Fitting a nanobody to a Sel1 repeat family protein

A surface that mixes hydrophobic and charged groups poses a double problem: a binder must cover the greasy parts without stranding a charge away from water. The largely helical site on this target, a Sel1 repeat family protein from Gammaproteobacteria, was such a surface, with aromatic and aliphatic side chains set among glutamates and arginines.

Target sequence: MVSQAIKARNDYLRGRRLETGDGCPVDLVFAAYFYRRAALRGLAEAQHALGFLYATGQGVTLNETMAVHWFEAAARQNQVSAQHNLGVMYAEGRGVPRNEEIAVRWFYQAALGGSAEAREWLARCEPGQAIGNNP

Starting nanobody: QLQLVESGGGLVQAGGSLRLSCTASGSTGVMGWFRQGPGKEREFVAYIFLRSGKTYYADSVKGRFTISRDNAKNTLYLQMNSLKSEDTAVYYCAALVLSRSDDVAVWGKGTRVTVSS

Here is the predicted structure of the unmutated complex.
Amino acid sequence: MVSQAIKARNDYLRGRRLETGDGCPVDLVFAAYFYRRAALRGLAEAQHALGFLYATGQGVTLNETMAVHWFEAAARQNQVSAQHNLGVMYAEGRGVPRNEEIAVRWFYQAALGGSAEAREWLARCEPGQAIGNNP
Amino acid sequence: QLQLVESGGGLVQAGGSLRLSCTASGSTGVMGWFRQGPGKEREFVAYIFLRSGKTYYADSVKGRFTISRDNAKNTLYLQMNSLKSEDTAVYYCAALVLSRSDDVAVWGKGTRVTVSS
């Protein structure tokens, strides 16, 4: 039996080939279709990819609210690029009301790669404070 | 198109100061400075939100470095005071943008800062 994770990974890889034209012509509409299938199964990389297509209107109609939705799903799974992109969306007020403090928290988490130690430290960090290791 | 041009790096003795500049055509909402020291990964130094002017600093530079901007000239600055040998690095100006990959920013070429004892 093929696991849900394997099905999601296979759909994601198919989407990647269609997005990049690897062995096939570029087809962003079908790339988005396969990314959506993988994203609905919870694959963070696909959630990030689908969010990006919504944020840029590639293969789907531009929809920044949907972009934030999918970026947030991936970011909560520690997908670093989605954490960064969610930070940009908050910093610029795209698909959400602008909130620079939320943006900083997501940028910091993305810069640290989403490690458990960084998340614990970030929970203690206030806007306007230095970002770094506390013993 | 967003283009970043850095300047102001150089050789300085410990305890000294340098001011880095970054000219940014087509600024985004957030800009910052990162650095990469010998044998280290690139690390955050400071951010500034262009709309509010709010600033954020890495703990290792707080109190010694000041990020600022001149909107009329589209120029980002990093004033570095009380420099230590540990501050030796290539310093990169960055503008945070949406990214499809792990590259989270548009980067300048970098400017080298060497702090000698």

Numbering runs sequentially along each chain, not by an antibody scheme. All structures and outcomes were computed predictions, with nothing measured. Each mutant was compared with the reference, the best design up to that point.

Replacing binder leucine with aspartate, L98D, gave a large predicted loss. The leucine had rested against target N85, V88 and M89, and the mutant could not be placed reliably. A carboxylate was probably too costly to bury on this largely nonpolar patch.

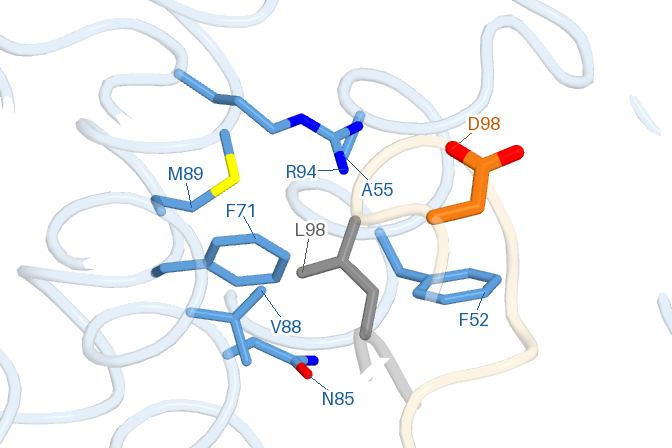
L98D laid onto the earlier pose, with the old side chain gray, the new one orange and target residues, including N85, V88 and M89, blue. These views use one predicted model apiece and draw its polar contacts as dashes; the text goes by what most predictions agree on, which may be fewer bonds.

Predicted affinity fell sharply with R100E. The arginine had formed a salt bridge with target E19, hydrogen-bonded to Y35 and lain against A49 and F52. The glutamate found no stable partner and the binder adopted another pose, suggesting that repulsion from E19 outweighed any attraction to nearby target R16.

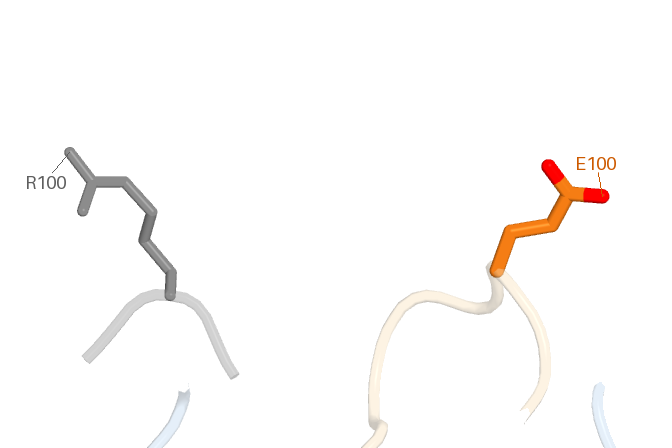
R100E, with the old binder laid onto the new pose and no target residue near enough to draw.

L96W was predicted to destabilize the complex. Tryptophan kept the leucine's contacts with target H84 and F107 and added W121, but the backbone of binder S99 lost its hydrogen bond to target H48. The larger ring may have displaced the loop.

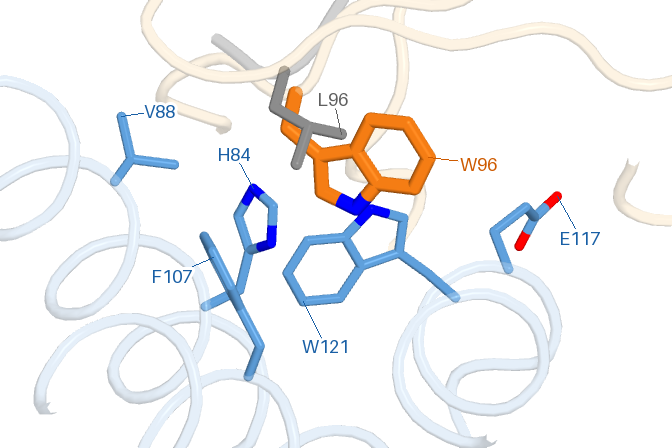
L96W among target H84, F107 and W121.

Binder V104Y produced a predicted gain and became the reference. Like valine, tyrosine touched target H84 and made a backbone hydrogen bond to it, but it also reached S81 and E117, adding packing and hydrogen bonds with both. Binder L98 gained contact with target F52. The large, polar ring apparently used surface that valine could not reach.

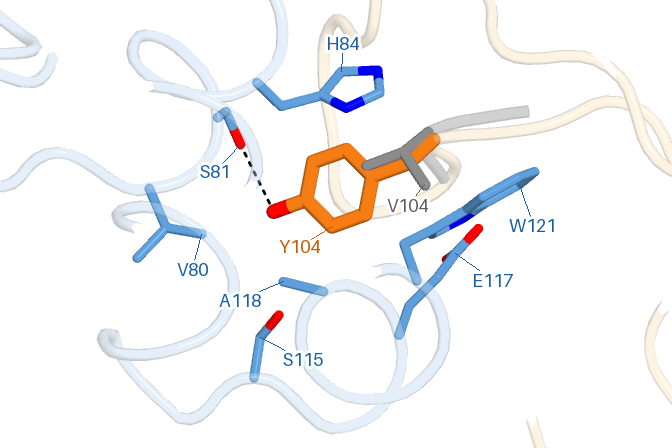
Binder V104Y beside target S81, H84 and E117.

With L98G, predicted affinity dropped steeply. Glycine removed the side chain that had covered target F52, N85, V88 and M89, and no dependable pose emerged. Since no charge was introduced, the hydrophobic bulk itself seemed to matter.

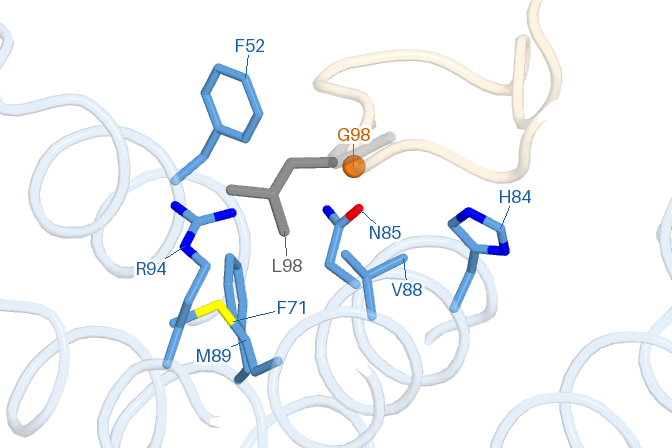
L98G with target F52, N85, V88 and M89.

S101M left predicted affinity about the same and was not kept. Serine had made a backbone hydrogen bond to target S81, whereas methionine only grazed target E19 and T20. Binder D102 picked up a bond to S81 while binder Y104 and A105 lost contact with target E117, changes that may have roughly cancelled.

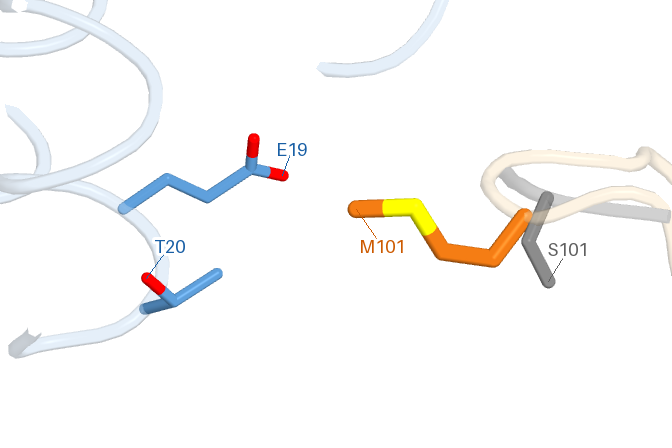
S101M near target E19 and T20.

A large predicted loss followed F49R. The phenylalanine had lain across target A91, E100, V104 and F107. Arginine kept only E100 of these and formed a salt bridge with target E101, while several contacts made by other binder residues disappeared. The new ion pair seemed a poor exchange for nonpolar packing.

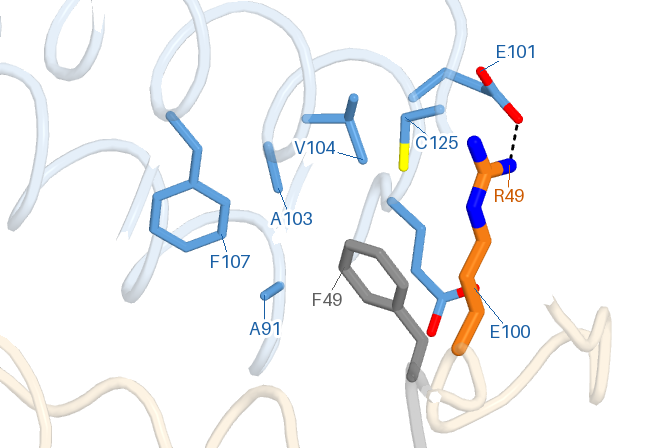
F49R with target A91, E100, E101, V104 and F107.

R51S made no appreciable predicted difference, so the reference stood. Arginine had pressed against the like-charged target R98, and serine kept the contact while adding a hydrogen bond. Relieving the apparent repulsion was not enough to improve the design.

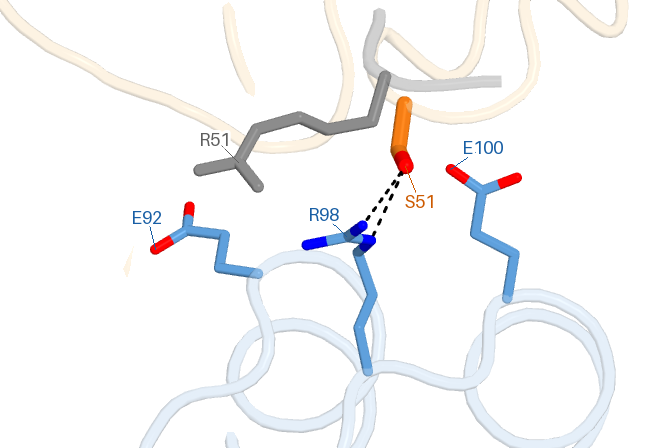
R51S beside target E92, R98 and E100.

Y104S lowered predicted affinity. Serine still touched target H84 but gave up the tyrosine's hydrogen bonds and its reach to S81 and E117. The pose shifted, separating binder F34 from target E120 and W121, and binder L96 from W121. A hydroxyl apparently could not stand in for the whole tyrosine.

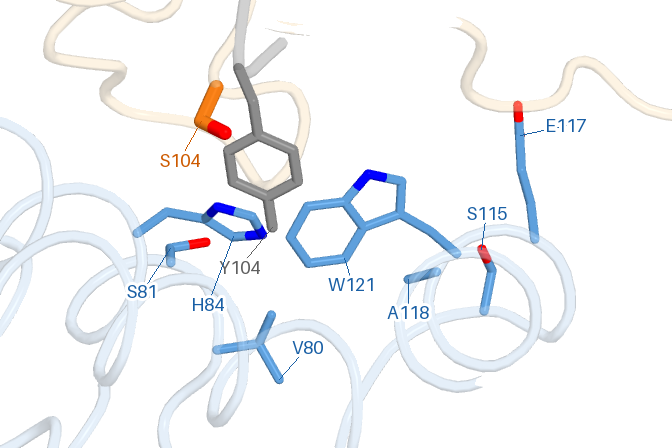
Y104S with target S81, H84, E117 and W121.

F49K was predicted to destabilize the complex severely. Lysine retained target E100 but lost A91, V104 and F107, and backbone bonds from binder Y104 and A105 to target E117 broke. As with arginine, a flexible cation seemed unable to replace the ring, despite the glutamates nearby.

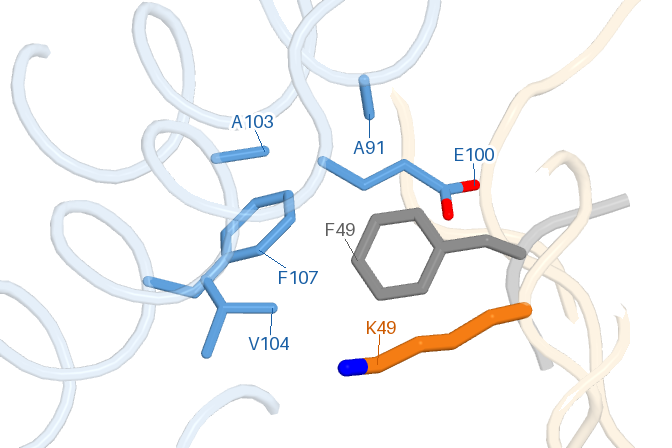
F49K among target A91, E100, V104 and F107.

The G29I mutant showed a predicted loss. Glycine's backbone hydrogen bond to target E92 gave way to simple packing, and the binder shifted, losing the F34 contacts with target E120 and W121 and the Y104 side-chain bond to target S81. A branched residue may not have fitted the original backbone arrangement.

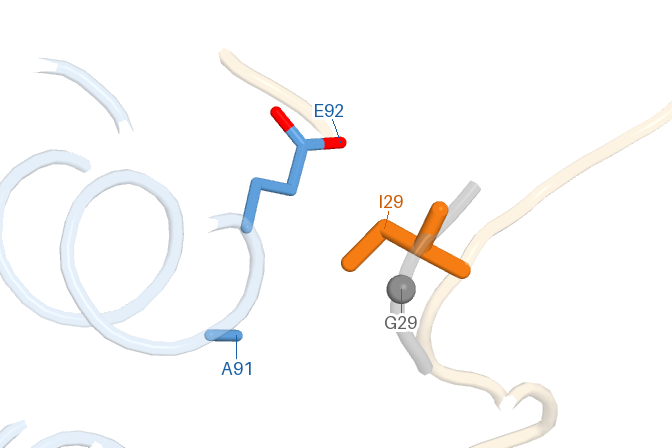
G29I next to target A91 and E92.

Predicted affinity rose with S99A, which joined V104Y in the reference. Alanine made the same backbone hydrogen bonds to target H48 and N85 as serine, so the contacts did not explain the gain. Shedding a hydroxyl with no target partner may have made the residue easier to bury.

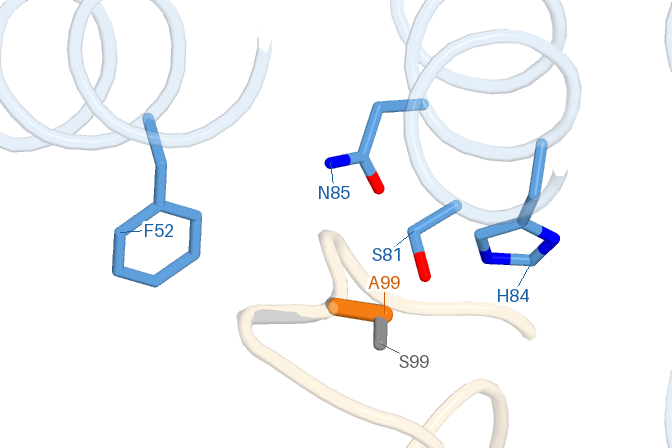
S99A with target F52, S81, H84 and N85.

R51G was predicted to stabilize the complex and was carried forward. The arginine's close approach to target R98 was gone, and glycine only brushed R98 and E100. Binder V30 moved from target W121 to F107. Because serine had also removed the charge without benefit, glycine's small size or backbone freedom probably contributed.

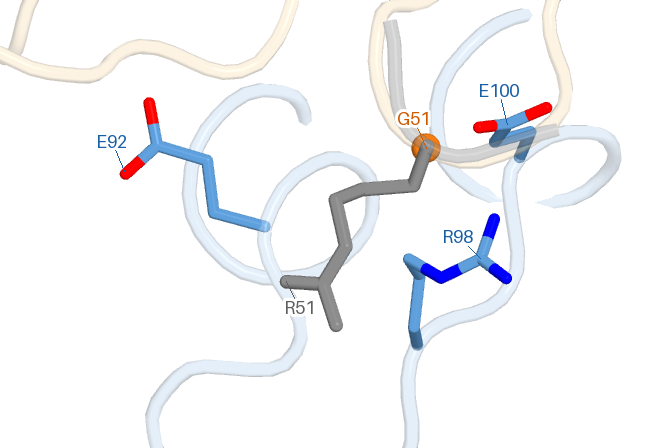
R51G near target E92, R98 and E100.

V97E caused a large predicted loss. Both residues made the same backbone hydrogen bond to target H84, so the contacts offered no explanation. The charge may have been poorly tolerated within the binder's own loop.

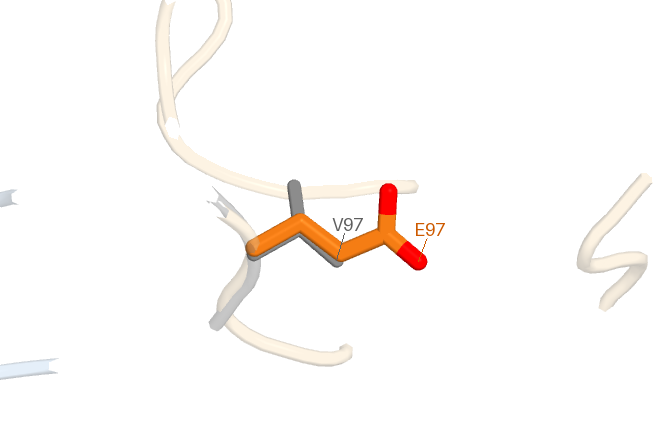
V97E, with no target residue close enough to be shown.

L98G, now made in the updated reference, again cut predicted affinity sharply. Glycine merely skimmed target F52, N85 and V88 and no longer met M89. Binder A99 and S101 also lost backbone bonds to target H48 and S81, respectively, suggesting that the leucine helped seat its neighbours.

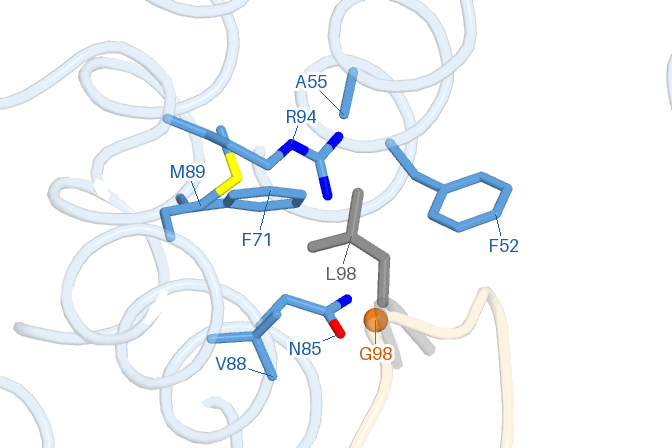
L98G among target F52, N85, V88 and M89.

R100K was predicted to be roughly neutral and was not adopted. Lysine kept the salt bridge to target E19 and the contact with F52, while losing Y35, A49 and the close approach to like-charged R16. Set beside R100E, this suggested that positive charge mattered more than arginine's particular shape.

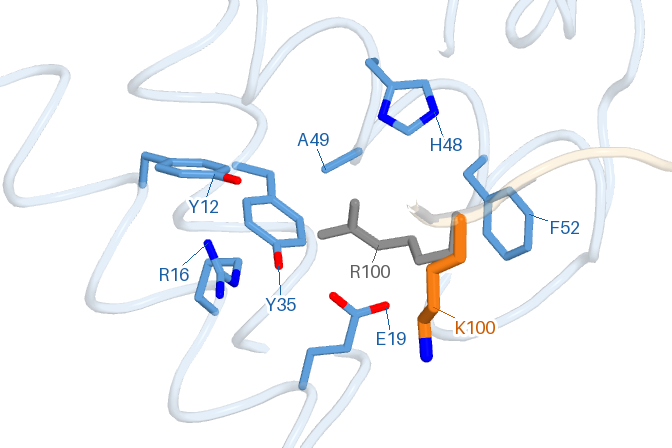
R100K with target R16, E19, Y35, A49 and F52.

Predicted affinity fell with F49H. Histidine stayed against target E100 but lost the phenylalanine's contacts with target A91 and V104. New contacts elsewhere, including a hydrogen bond from binder T28 to target E92, did not make up the difference. The smaller, more polar ring probably covered the patch less well.

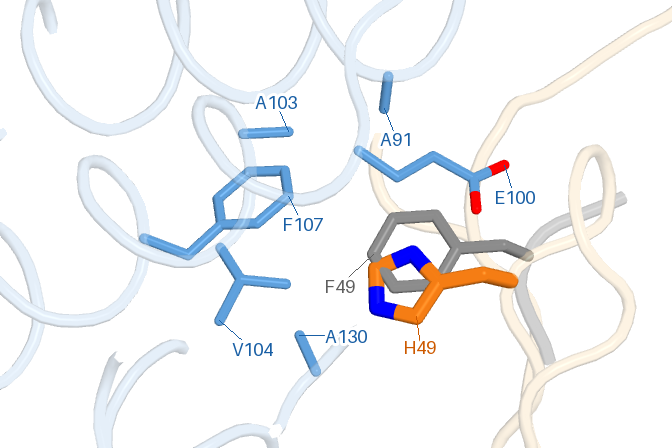
F49H beside target A91, E100 and V104.

The best design combined V104Y, S99A and R51G. It had a confidently modelled interface and showed a large predicted gain over the start.

Final nanobody: QLQLVESGGGLVQAGGSLRLSCTASGSTGVMGWFRQGPGKEREFVAYIFLGSGKTYYADSVKGRFTISRDNAKNTLYLQMNSLKSEDTAVYYCAALVLARSDDYAVWGKGTRVTVSS

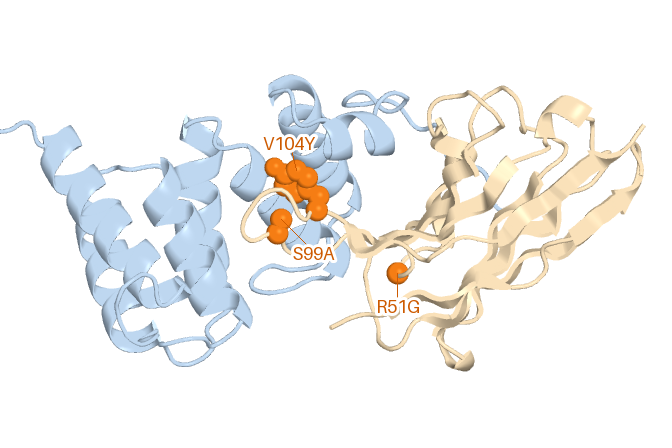
The whole final complex, with the target pale blue, the binder pale orange and the replacements R51G, S99A and V104Y as orange spheres.

The predictions favored a binder with hydrophobic anchors: L98 against target F52, V88 and M89, and F49 against target A91 and V104. They also favored a cation at binder position 100, either arginine or lysine, paired with target E19, and a tyrosine at binder 104 spanning target S81 and H84. Small residues suited other binder positions, with alanine at 99 and glycine at 29 bonding through the backbone, and glycine at 51 lying beside target R98.

The binder changes to avoid, by the same predictions, were acidic residues at 97, 98 or 100, cationic or polar replacements at 49, loss of the large side chain at 98 or 104, and added bulk at 29 or 96.